The target is a Cu-Zn superoxide dismutase from a crustacean (Eumalacostraca), an enzyme that converts superoxide into oxygen and hydrogen peroxide. The site is a surface of beta strands and adjoining loops, with a mix of nonpolar, polar and charged side chains.

Target sequence: MRTFLSFSLLVVACYAAPQTVYVNNQSPSHLYINTASGTTQILKEGLRSTSDIIQLVLYPSDNESNSPKEASVLLMGSIRGFLKLRQDQPPVGKTHITGHITGLTPGPHGFHIHQTGNLTEGCKSTGGHYNPFERVHGAPHDHVRHVGDLGNIVANERGEALVDITDHQVTLVGPNSVVGRAFVVHEGRDDLGQGGHETSKTTGNAGGRVGCGVIARA

The starting design is a 63-residue minibinder with two helices and two short strands: MYSAEEILAEAREMLERAEREAAAGRDRRFPRSGPGGGSEVTLAEWRRRLREYVRRMEERLDR

Structure prediction before any mutation:
Amino acid sequence: MRTFLSFSLLVVACYAAPQTVYVNNQSPSHLYINTASGTTQILKEGLRSTSDIIQLVLYPSDNESNSPKEASVLLMGSIRGFLKLRQDQPPVGKTHITGHITGLTPGPHGFHIHQTGNLTEGCKSTGGHYNPFERVHGAPHDHVRHVGDLGNIVANERGEALVDITDHQVTLVGPNSVVGRAFVVHEGRDDLGQGGHETSKTTGNAGGRVGCGVIARA
Amino acid sequence: MYSAEEILAEAREMLERAEREAAAGRDRRFPRSGPGGGSEVTLAEWRRRLREYVRRMEERLDR
């Protein structure tokens, strides 16, 4: 068993079990990441620091192909709506989140995935933002953010919002899958971590929870 | 907690309402969320998205 002490110190801290991966940094344009399931490559152009590498480390599919995965959400509360999630190239491909929501006040509303799909106390029992990598709250385009930090949806003057979001951190497979967790829509605007409030770096100062729903596969 | 049939029922109700608005000659705008924010979606595009969603859900239920 030679090479068990390889340079695979970039450990992906998964919820259930950390995994050791070997990072080959010899190509000028790509990182090559070796896992038990195979090798994948990442364009260096999108990386800024070592913490980016940690967040981009691939979770291998169990024995699944790269076939598309889908999930659905029925949002309930003082608002109503539904969402569809589709990940065309799991585990690393973008996840598309589309849907329709009504019953909102006009303007922006914080839109997040929360840690649990526990609805026994309504939206309160869903816990905080889904944050498997123990980061602070941020904008969807920030590399430092909760996985669940999807920014704002915007309602028109009739309280209607179209959801059409593509995200690189949300995944439907692997140990950090969002399946079985909950979407939550907040009453107020998410300041994207930039509001200067004491809660800006935790909740985005978005206020209470006006609707939620479990992310259900199929 | 909820079923695919319940989601489909909500989508059909939203679609029916949007179709009545269009038949009445009304036009509404829906702010786009996500990258490229600040643009708007027309009632025609909102209806097109709802129809496609309903169609796909009906195919999944095989009924």

All structures here are computed, and each outcome reflects a model's assessment of the interface rather than a measurement. Every design mutates the best binder so far, called the parent sequence, and is compared with it.

What does Y2K do near the binder's N-terminus? It is predicted to diminish binding. Y2 rests against target L74 and hydrogen-bonds to the backbones of L74 and V214. Lysine lacks both the ring and the hydroxyl, a plausible cost, though this design cannot be placed reliably on the target.

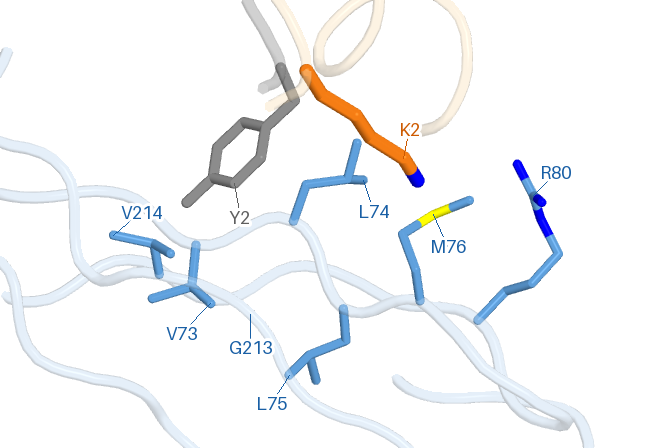
Y2K is overlaid on the parent's pose near target L74 and V214, with the old side chain gray, the new one orange and target residues blue. Here and below, any dashes link polar atoms that lie close in one sampled model; some don't hold up in repeat predictions, and the text doesn't count them.

How about R49Q, in the second helix? This design comes out behind in the prediction. R49 lies against target L162 and forms a salt bridge with D164. The new pose is uncertain, but neutral glutamine cannot supply that charge pair.

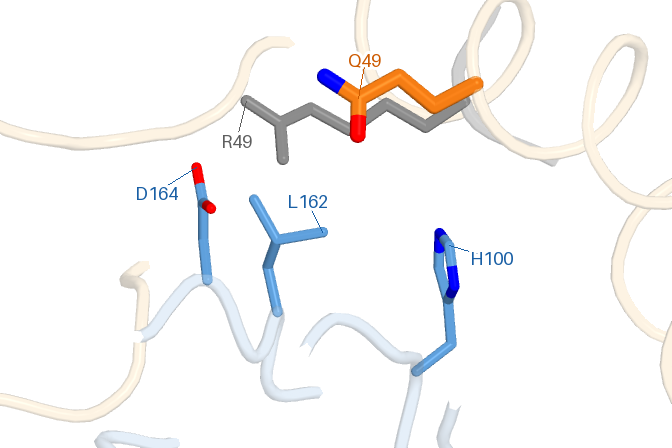
R49Q is overlaid on the parent's pose beside target L162 and D164.

What happens with P31R, in the first strand? A weaker binder is expected. Proline nestles against target V154, A155 and N156, where a long, charged arginine may fit poorly. No dependable pose is available to confirm this.

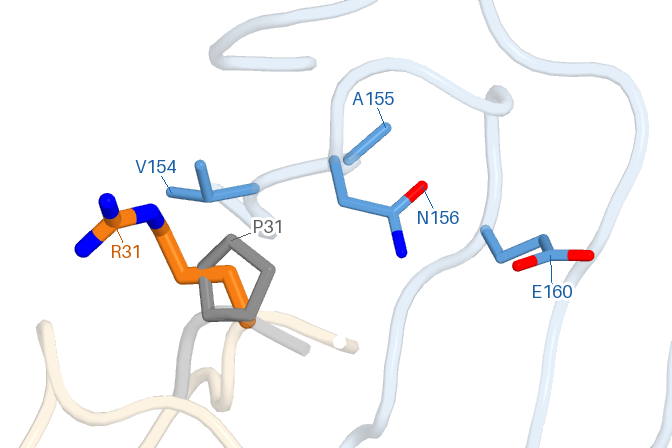
P31R is shown with target V154, A155 and N156.

How does R56E fare in the second helix? It is predicted to boost binding greatly. R56 sits near two other positive residues, target K84 and R86, whereas glutamate forms a salt bridge with K84. Trading repulsion for attraction probably explains the gain, and binder E13 also picks up a bridge to target R80. R56E joins the parent sequence.

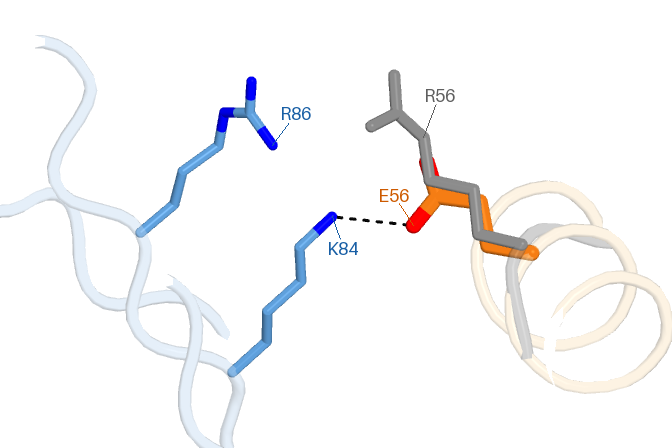
R56E appears beside target K84 and R86.

What about I7V, in the first helix? It comes out far behind in the prediction. Isoleucine contacts target F82, while the shorter valine meets R80 and G81 in a shifted pose. Binder Y2 loses its hold on target L74, suggesting that a small change in size can disturb packing farther away.

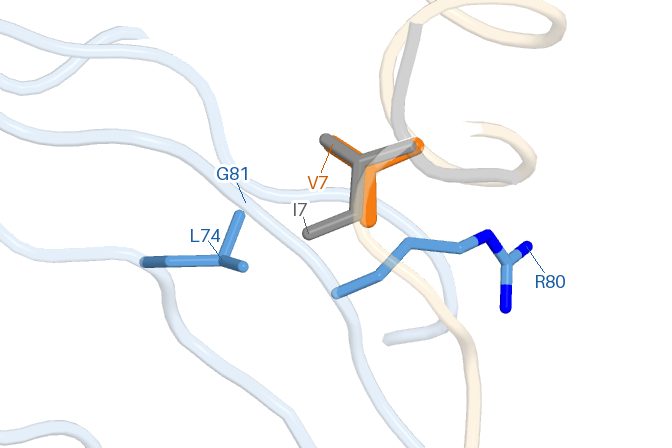
I7V is shown near target L74, R80 and G81, with the old binder overlaid on the new pose.

What does P31A do in the first strand? It is predicted to be strongly deleterious. Alanine keeps none of proline's contacts with target V154, A155 and N156, and the binder shifts, losing its E13 bridge to target R80. With both larger and smaller replacements disfavored, the rigid ring itself seems to matter.

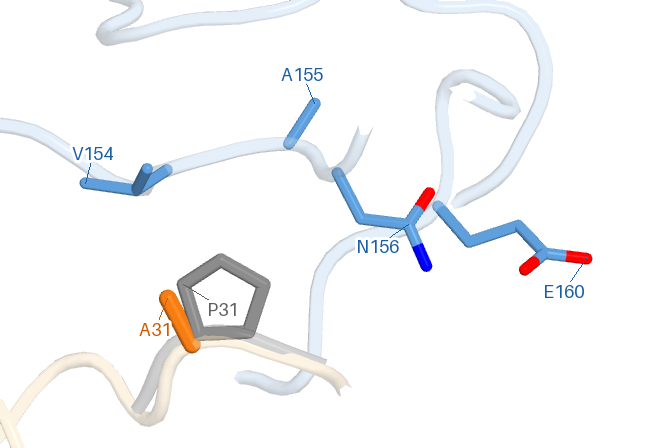
P31A is drawn with target V154, A155 and N156.

And A4L, early in the first helix? The mutation is predicted to be beneficial. Neither residue touches the target consistently, so local contacts do not explain why. Elsewhere, binder R60 trades its salt bridge with target E70 for a hydrogen bond to S72 and contact with A218. The parent sequence now carries A4L+R56E.

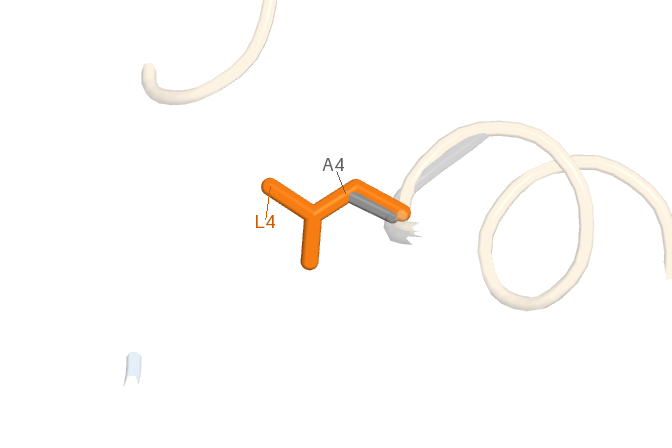
A4L is shown with no target residue close enough to draw.

What follows from R28Q, in a binder loop? It is predicted to be neutral and is not kept. Glutamine still touches target R158 and removes the like-charge pairing with it, but gives up a salt bridge to target E160. The two effects may cancel.

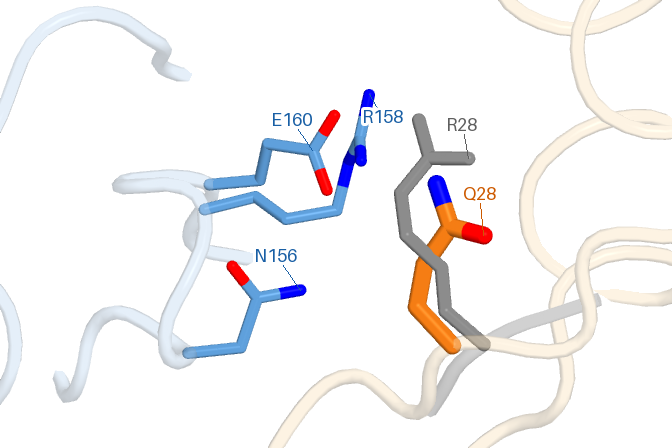
R28Q appears with target R158 and E160.

How does W46Y fare in the second helix? It is expected to give a weaker binder. Tryptophan covers target H100, A161 and L162, and the smaller tyrosine ring misses A161, which may account for the drop. Binder R60 also loses its contacts with target S72 and A218.

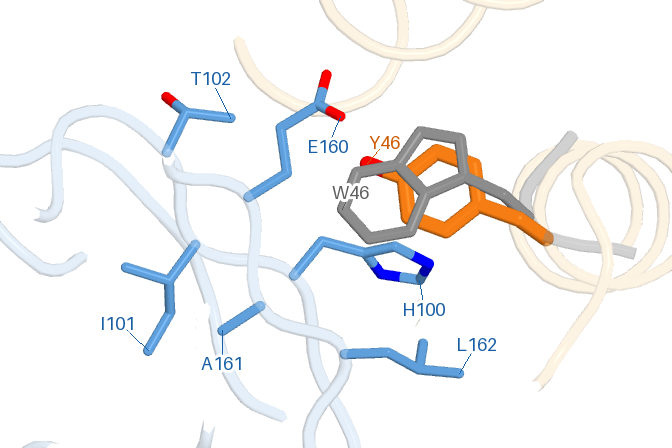
W46Y is shown against target H100, A161 and L162.

What about M1Y, at the tip of the chain? The prediction puts it behind the parent sequence. Both methionine and tyrosine only graze target V214, leaving the difference unexplained.

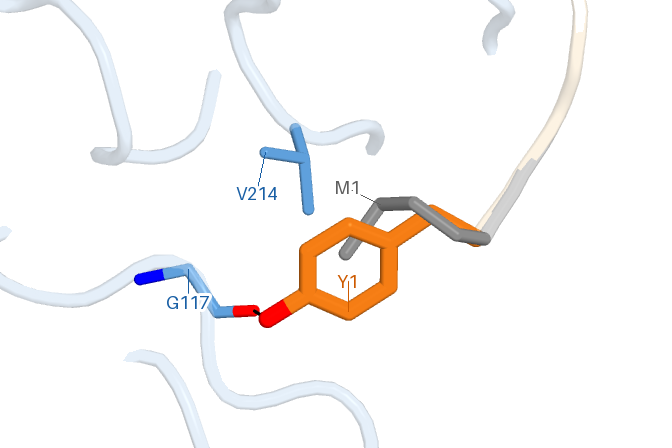
M1Y is drawn near target G117 and V214.

What does M14S do in the first helix? It is predicted to be harmless, though no better, so the parent sequence stays. Methionine's packing against target F82, H100 and T102 gives way to a serine hydrogen bond with E160. The pose shifts, bringing binder L4 onto target F82, and the new contacts may offset those lost.

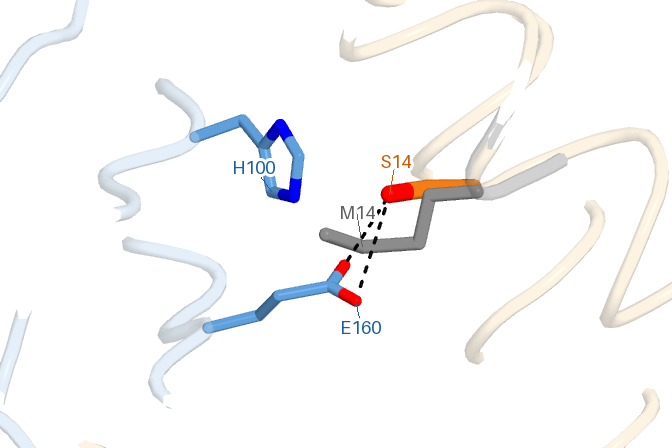
M14S is shown near target H100 and E160, with the old binder overlaid on the new pose.

How about W46H? This design falls far behind in the prediction. The binder adopts a different pose, with histidine hydrogen-bonding to target S72 and touching A216. A small, polar ring seems unable to replace tryptophan over target H100, A161 and L162.

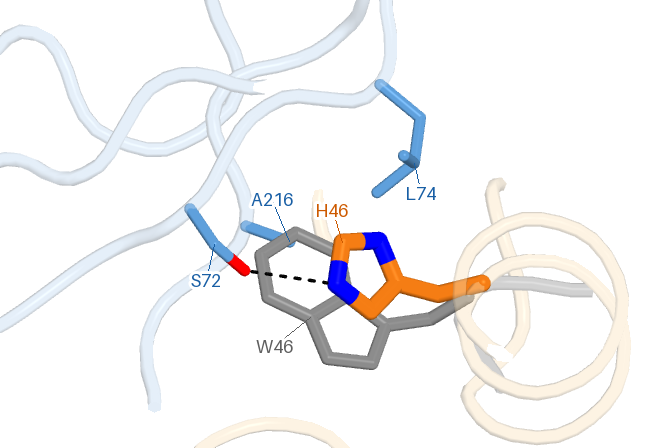
W46H is shown near target S72 and A216, with the old binder overlaid on the new pose.

What happens with E10W, in the first helix? It is predicted to be very harmful. E10 lies against target L74, R80 and F82 and forms a salt bridge with R80. Lost charge and added bulk could both contribute, but the model finds no convincing placement for this design.

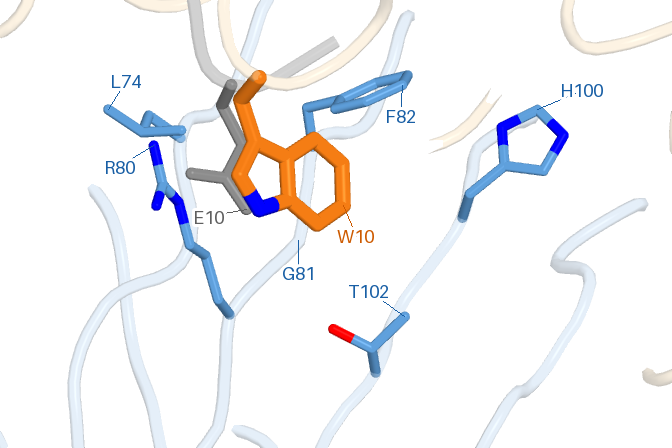
E10W appears among target L74, R80 and F82.

And S33M, in the loop after the first strand? A much weaker binder is expected. S33 touches target I153 and hydrogen-bonds to the backbone of L162 through both its own backbone and its side chain. The new pose is unreliable, but methionine has no hydroxyl and may be too large here.

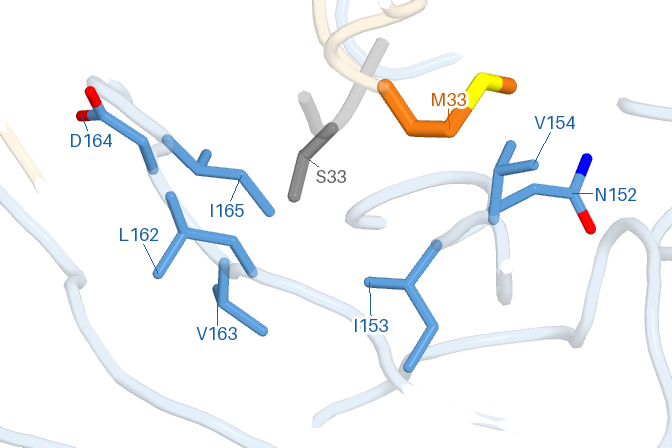
S33M is drawn with target I153, V154 and L162.

What does I7V do now that the parent sequence includes A4L? It is again predicted to diminish binding sharply. Here I7 only brushes target S72, L74 and F82, yet with valine the pose shifts, residue 7 meets target G81 and binder Y2 leaves target L74. Isoleucine may help set how the helix sits.

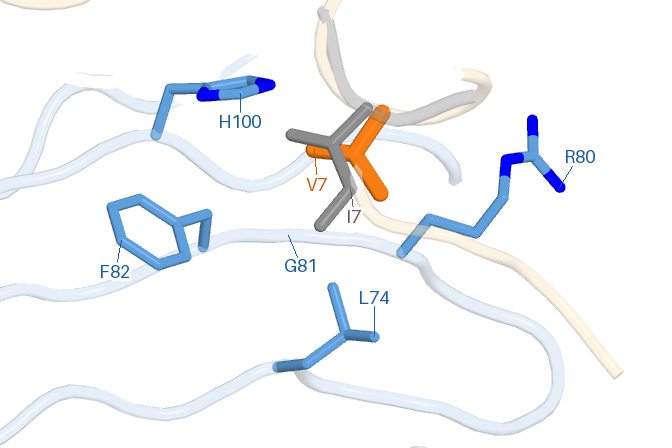
I7V is shown near target L74, G81 and F82, with the old binder overlaid on the new pose.

How does W46M compare? It is predicted to be strongly deleterious. Of tryptophan's contacts with target H100, A161 and L162, methionine retains just a glancing one with L162, and the binder shifts. Tyrosine costs less than histidine or methionine, which suggests a preference for a broad aromatic face.

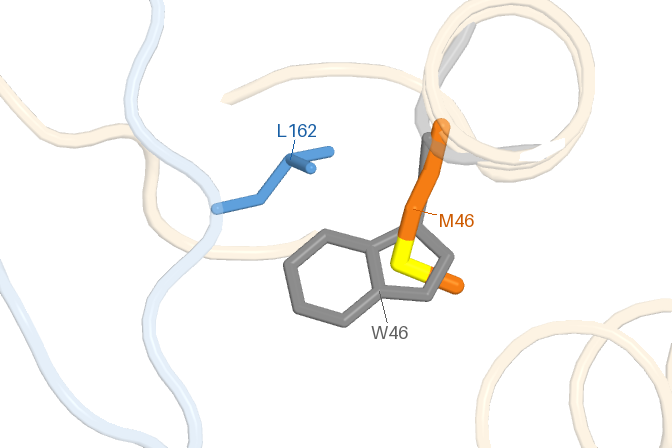
W46M is shown beside target L162, with the old binder overlaid on the new pose.

What does G34N do in the loop between the strands? It comes out ahead in the prediction and joins the parent sequence. Glycine makes no lasting contact, whereas asparagine touches target P140, hydrogen-bonds to the backbone of L150 and pairs backbone to backbone with N152. These contacts probably help, though the pose also shifts: binder Y2 moves from target L74 to R80, while binder M1 and L4 reach target M76 and F82, respectively.

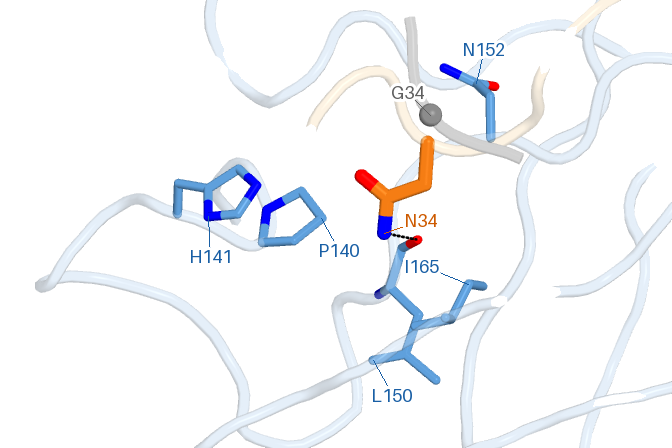
G34N appears with target P140, L150 and N152.

What about R17M, in the first helix? It is expected to make a far weaker binder. R17 forms a salt bridge with target E160 and leans on the like-charged R158, while methionine merely skims E160. The pose shifts, and binder M1 and L4 lose their contacts with target M76 and F82. The bridge apparently outweighs the nearby repulsion.

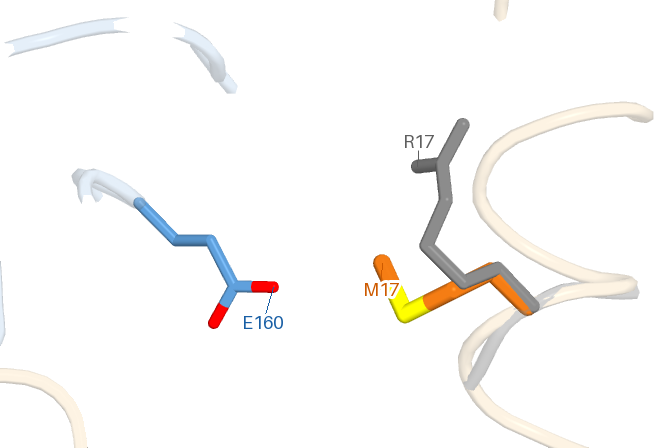
R17M is shown beside target E160, with the old binder overlaid on the new pose.

The best design overall is A4L+G34N+R56E, which has a confidently modelled interface and comes out far ahead of the start in the prediction.

Its sequence: MYSLEEILAEAREMLERAEREAAAGRDRRFPRSNPGGGSEVTLAEWRRRLREYVREMEERLDR

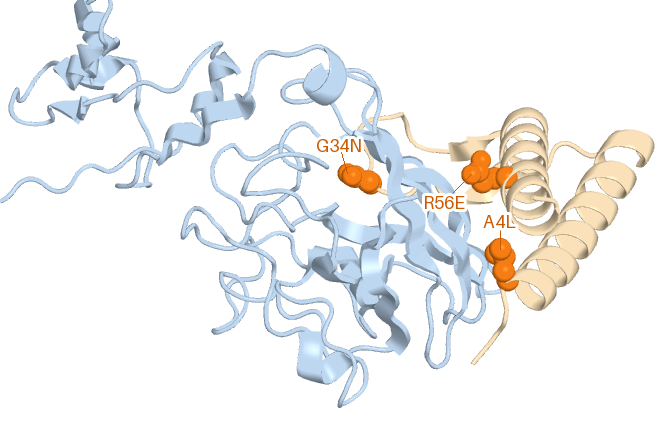
The whole final complex shows the target in pale blue and the binder in pale orange, with the side chains of A4L+G34N+R56E as orange spheres.

For this target, the predictions favor closely fitted packing on the strands: a broad aromatic at binder position 46 over target H100 and L162, proline at 31 against target V154 and N156, and isoleucine rather than valine at 7. Leucine is preferred to alanine at 4 and reaches target F82 in the final pose. In the binder's central loop, they favor the small polar S33 and N34, which hydrogen-bond to the target's backbone.

They also favor matched charges, with binder E10 and E56 facing target R80 and K84, and binder R17 and R49 facing target E160 and D164. Binder positions 14 and 28 each tolerate the one substitution tried. The changes to avoid, by these predictions, are removing those favored salt bridges, putting arginine opposite target K84 and R86, shrinking binder W46, replacing P31, adding bulk at 33, and introducing M1Y or Y2K at the N-terminus.